The target was MraZ, a transcriptional regulator from the Microgenomates group, and the sequence used may cover just one domain.

Target sequence: MFIGQYDHSLEAKGRLSIPKKFRSQLEGGAILSQGLDGCLFLYPKAAWEQLISKLSQLPLTRTDARGFTRALSYGATEVEIDSLGRILMPDYLRQFASITNHCIVAGAVDRIEIWDKSKFEIYTSQINSKREEIAEKLELP

Starting antibody Fv: VH: QITLKESGPTLVKPTQTLTLTCTVSGFSPTVDNVHWIRQPPGKALEWLGVILTDGDTDYNAAFMSRLTITKDNSKNQVVLTMNNMDPVDTATYYCARLDKDDYVIDYWGQGTLVTVSS VL: DIQMTQSPSSLSASVGDRVTITCKASQDISFELAWYQQKPGKAPKLLIYDADKRATGVPDRFSGSGYGTDFTFTISSLQPEDIATYFCQQDGYLPYTFGQGTKLEIK

The site spanned two stretches of MraZ. One ran from Tyr6 to Arg23 and held the basic residues Lys13, Arg15, Lys20 and Lys21. The other comprised the Ile81–Gly85 loop and Arg86. Below, antibody residues are marked VH or VL and numbered sequentially along each chain, while unmarked residues belong to MraZ. Every verdict on binding came from a computed assessment of a modelled structure, and nothing was measured.

The first round tried VL Gly92→Tyr, and predicted binding went up. In CDR-L3, the glycine had only grazed Glu11. Tyrosine lay against Asp7 and His8, hydrogen bonding to His8 and the Asp7 backbone, which suggested that it filled unused space beside this strand. Farther off, VH Asp56 and VH Thr57 engaged Lys13, while a few other contacts lapsed. This variant became the working design.

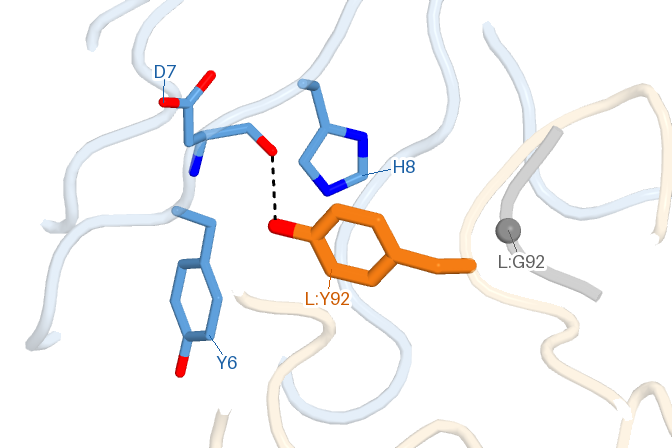
VL Gly92→Tyr beside Tyr6, Asp7 and His8, with the old residue in gray, the new one in orange and the target's residues in blue. Only one of the repeated predictions is pictured each time, with dashes for its possible hydrogen bonds; a bond that most other predictions lack is treated as absent in the text.

The VL Glu32→Asp/VL Leu94→Pro pair compromised predicted affinity and was dropped. The shorter aspartate in CDR-L1 still touched Lys20 but lost the hydrogen bond to its backbone and a salt bridge to Arg23. Proline, which has no amide hydrogen, gave up the bond between the CDR-L3 backbone and Glu11. Either change could have been responsible.

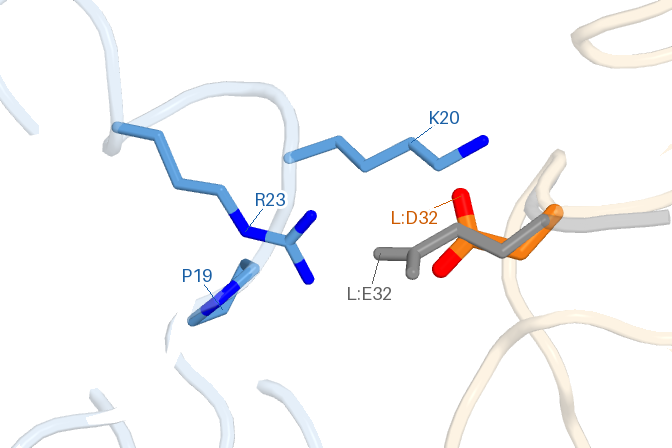
VL Glu32→Asp with Pro19, Lys20 and Arg23 of MraZ.

Under VL Phe31→Asp, the modelled interface became stronger. The CDR-L1 phenylalanine had rested against Lys20 and Lys21, whereas aspartate formed a salt bridge with Lys21. A carboxylate probably suited this basic helix better than an aromatic ring did. The gain came even though VL Glu32 lost its bridge to Arg23, and the change was kept.

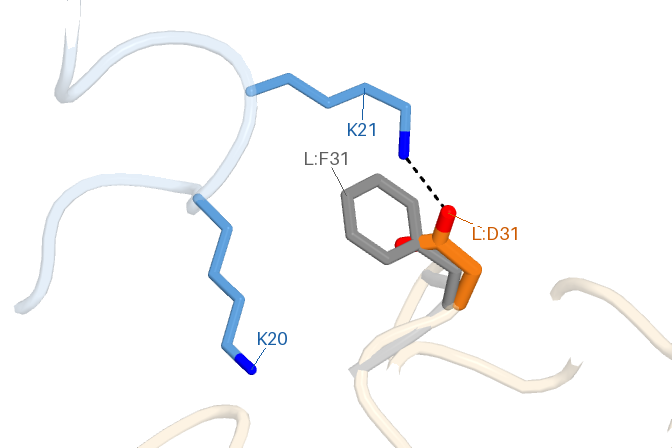
VL Phe31→Asp with Lys20 and Lys21 of MraZ.

With VL Glu32→Leu, predicted binding went down. Leucine stayed against Lys20, but its side chain could not hydrogen bond to that residue's backbone. Nearby contacts also disappeared, including the bridge from VL Asp31 to Lys21. Both replacements tried here lost the same backbone bond, suggesting that glutamate's length and polarity each mattered. The working design retained glutamate.

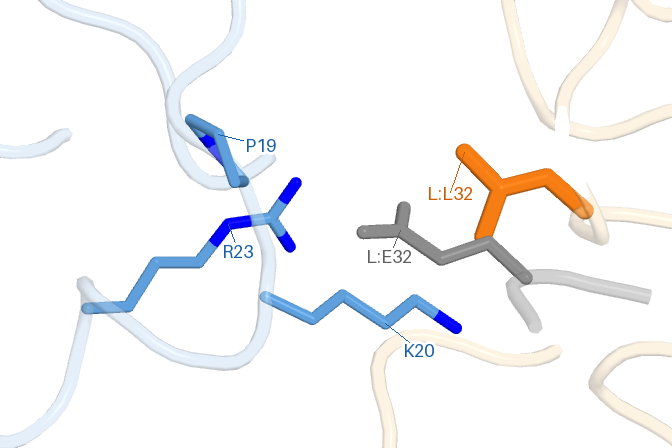
VL Glu32→Leu near the target's Pro19, Lys20 and Arg23.

The VL Asp91→Glu change left predicted affinity about where it was. This CDR-L3 position kept its salt bridge to Lys20, and the longer side chain added some packing against the lysine. Either acid apparently supplied the charge well enough, and the change was not adopted.

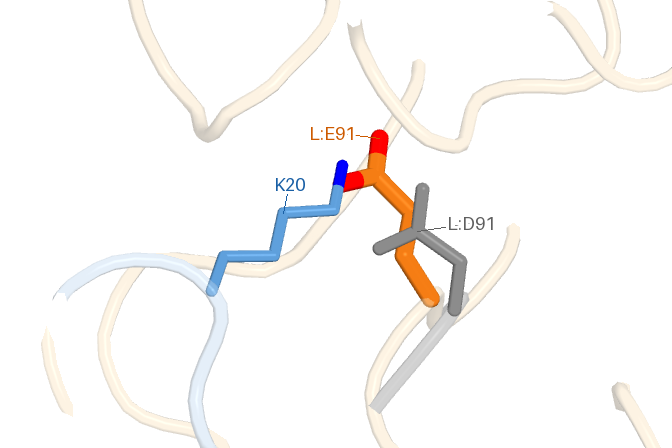
VL Asp91→Glu beside the target's Lys20.

Under VH Leu98→Met, the modelled interface grew neither stronger nor weaker. The CDR-H3 leucine had made only glancing contact with Ser83 and Leu84, while methionine settled against Leu84. That extra hydrophobic contact brought no clear benefit, so leucine stayed.

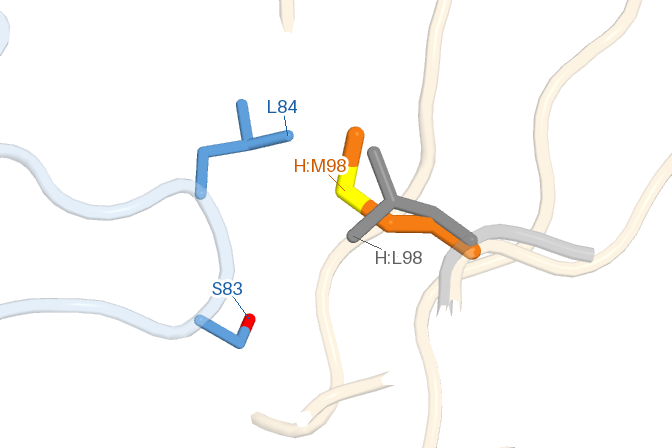
VH Leu98→Met with Ser83 and Leu84 of MraZ.

After VH Thr53→Met, predicted binding stayed put. Both residues leaned on Ser83 from CDR-H2, and the longer side chain found no new partner. VL Glu32 regained its bridge to Arg23, another sign that this pairing counted for little. The change was set aside.

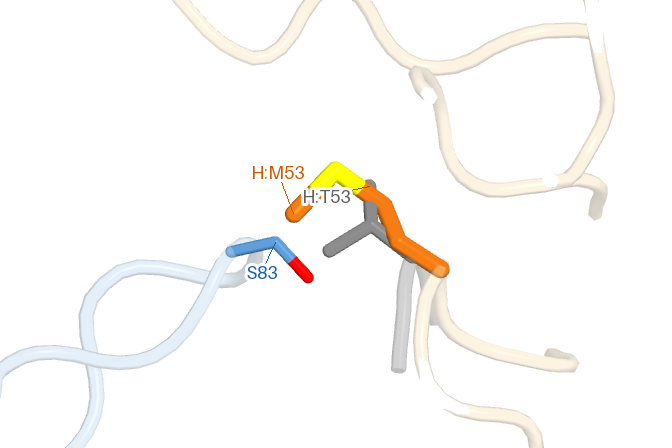
VH Thr53→Met beside the target's Ser83.

The VH Asp58→Tyr change severely compromised predicted affinity. Aspartate in CDR-H2 had formed a salt bridge with Arg86. Tyrosine still hydrogen bonded to the arginine and lay against it, but these neutral contacts seemed a poor substitute for charge pairing. Several contacts also shifted in CDR-H3 and VL. The working design kept aspartate.

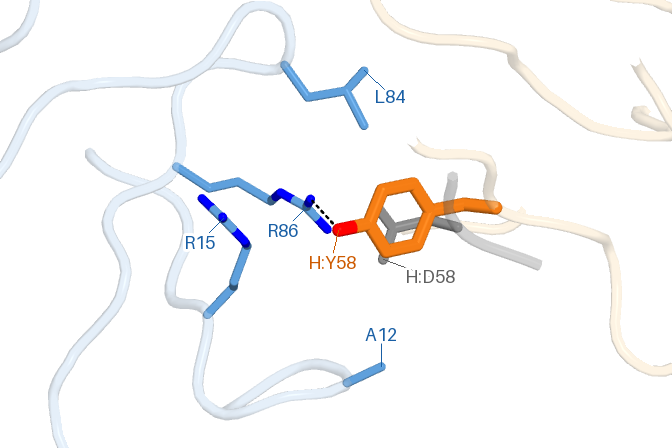
VH Asp58→Tyr among the target's Ala12, Arg15, Leu84 and Arg86.

Under VH Asp56→Tyr/VL Asp91→Asn, the modelled interface became far weaker. In CDR-H2, salt bridges to Lys13 and Arg15 gave way to simple packing by tyrosine. In CDR-L3, asparagine lost the bridge to Lys20 and scarcely reached it. Removing negative charge from two basic patches was the likely cause, though the cost could not be divided between the changes. Neither was kept.

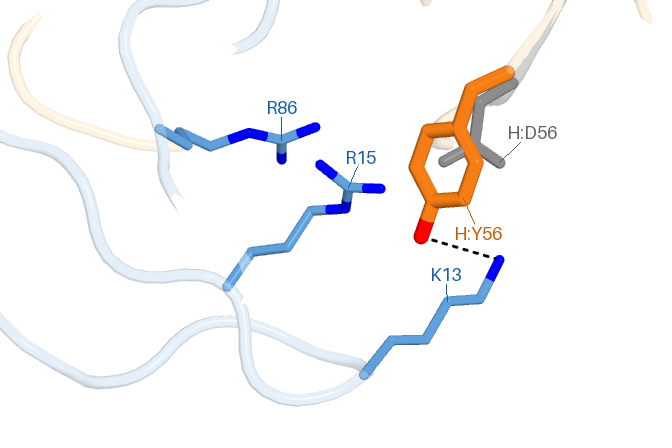
VH Asp56→Tyr with Lys13, Arg15 and Arg86 of MraZ.

With VH Asp102→Lys, predicted binding held steady. This CDR-H3 residue bonded to Lys20 through its own backbone both before and after, which probably explained why even a charge reversal was tolerated. The working design was left as it was.

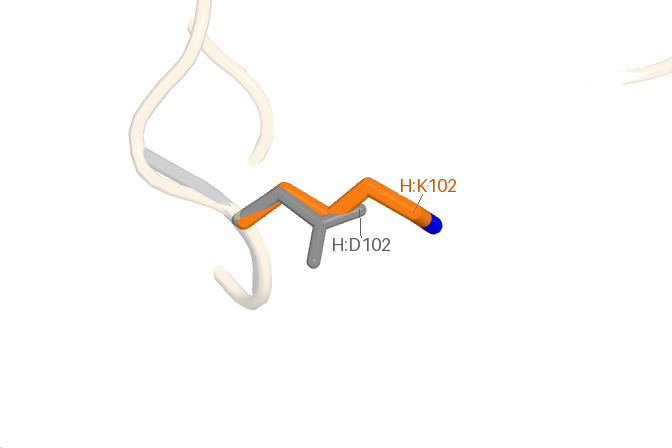
VH Asp102→Lys, with no target residue near enough to be drawn.

The VH Pro29→Leu/VL Tyr93→Gly pair boosted predicted affinity, and both changes were carried forward. Neither proline nor leucine in CDR-H1 made lasting contact with MraZ. In CDR-L3, glycine gave up the tyrosine's packing against His8 and Ser9 and merely brushed Glu11. Elsewhere, VH Tyr103 gained contact with Ser83 and VL Tyr92 lost contact with Tyr6. These contacts did not explain the improvement, and neither change could be credited alone.

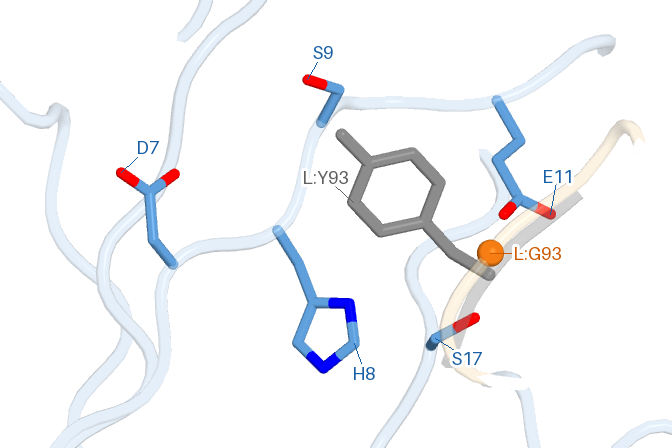
VL Tyr93→Gly near the target's Asp7, His8, Ser9, Glu11 and Ser17.

Under VL Tyr92→Arg, the modelled interface became weaker. Arginine preserved the bond to the Asp7 backbone and the contact with His8, but no longer packed against Asp7. VL Glu32 also lost its bond to the Lys20 backbone. The flat ring plausibly fitted this strand better than a flexible, positive side chain, and tyrosine remained.

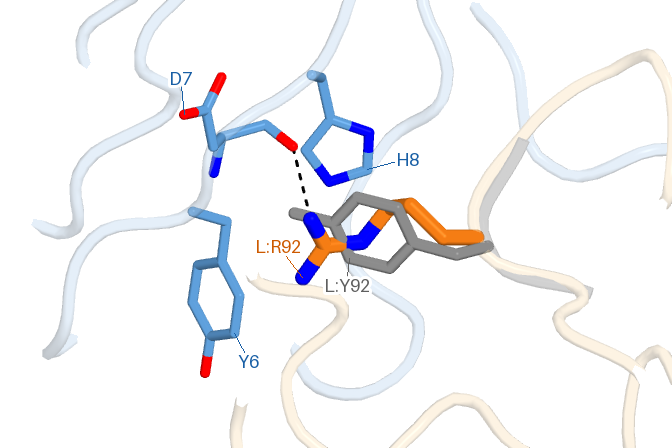
VL Tyr92→Arg with Tyr6, Asp7 and His8 of MraZ.

A round with VH Asn33→Asp left predicted binding about level. Asparagine in CDR-H1 had hydrogen bonded to both the side chain and backbone of Ser83, whereas aspartate kept only the side-chain bond. Some CDR-H2 packing was lost too, perhaps offset by a bond from VL Tyr92 to His8. The change was not taken up.

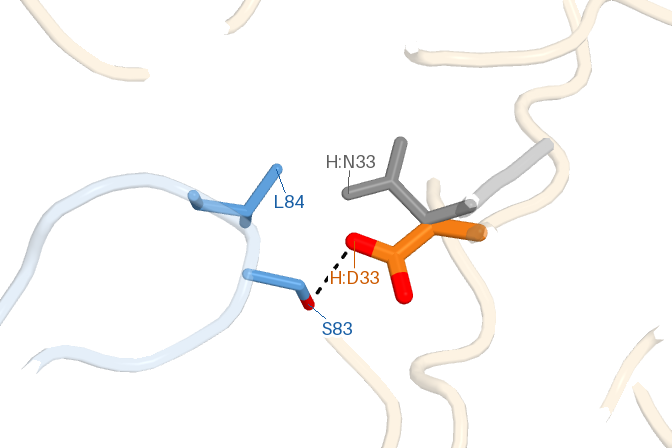
VH Asn33→Asp beside the target's Ser83 and Leu84.

The VH Tyr103→Gln change spared predicted affinity. The CDR-H3 tyrosine had covered Arg23, Ser83, Leu84 and Gly85. Glutamine instead hydrogen bonded to Arg23 and the Ser83 backbone and rested against Lys20, while its own backbone kept the bond to that lysine. Polar contacts appeared to make up for the lost ring packing without surpassing it, so tyrosine stayed.

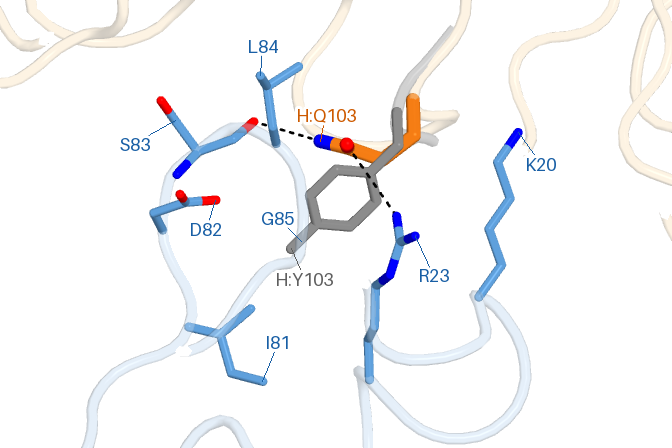
VH Tyr103→Gln with Lys20, Arg23 and the Ile81–Gly85 loop of MraZ.

Under VL Asp31→Glu, the modelled interface was about as strong as before. Glutamate kept the salt bridge to Lys21 and added packing against it, suggesting that charge mattered more than length here. The working design kept aspartate.

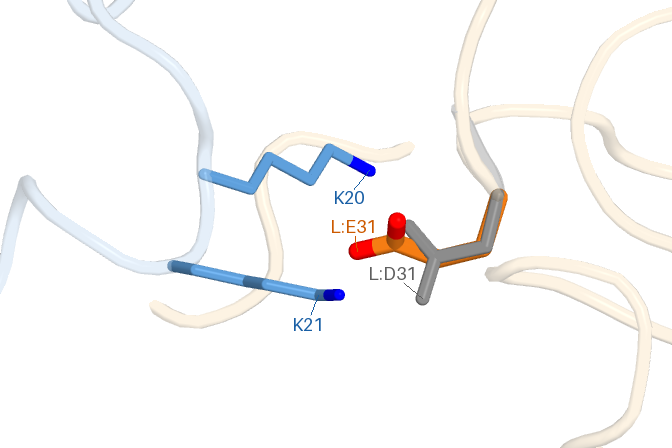
VL Asp31→Glu beside the target's Lys20 and Lys21.

The best design in the series carried VH Pro29→Leu/VL Phe31→Asp/VL Gly92→Tyr/VL Tyr93→Gly. It was predicted to bind far better than the starting Fv, and its interface was modelled with confidence.

Best design: VH: QITLKESGPTLVKPTQTLTLTCTVSGFSLTVDNVHWIRQPPGKALEWLGVILTDGDTDYNAAFMSRLTITKDNSKNQVVLTMNNMDPVDTATYYCARLDKDDYVIDYWGQGTLVTVSS VL: DIQMTQSPSSLSASVGDRVTITCKASQDISDELAWYQQKPGKAPKLLIYDADKRATGVPDRFSGSGYGTDFTFTISSLQPEDIATYFCQQDYGLPYTFGQGTKLEIK

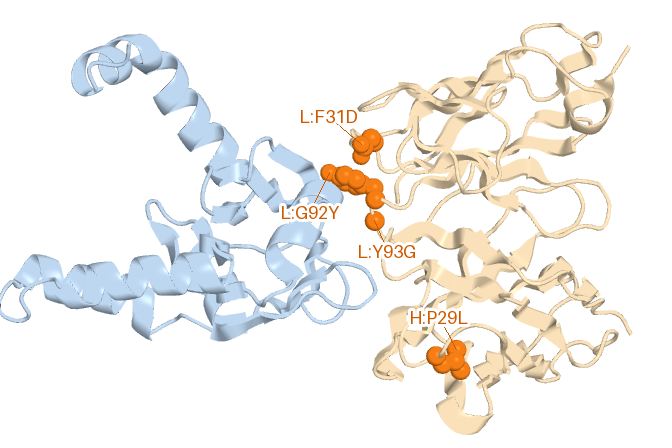
The whole final complex, with MraZ in pale blue, the Fv in pale orange and the side chains that differ from the start as orange spheres.

Overall, the predictions favored acidic side chains facing MraZ's basic residues: VH Asp58 at Arg86, VH Asp56 at Lys13 and Arg15, and either acid at VL 31 for Lys21 and at VL 91 for Lys20. The case for charge at VH 56 and VL 91 rested on a joint change, and VL Asp50, which also paired with Lys20, was never varied. The models further preferred glutamate at VL 32 to reach the Lys20 backbone, tyrosine at VL 92 against Asp7 and His8, and VH Leu29 together with VL Gly93. They allowed more latitude around the Ser83 loop, at VH 33, 53, 98 and 103, and at the backbone contact made by VH 102. They argued against neutralizing the acids that paired with Arg86, Lys13, Arg15, Lys20 and Lys21, making VL 32 hydrophobic, or exchanging the ring at VL 92 for arginine or glycine.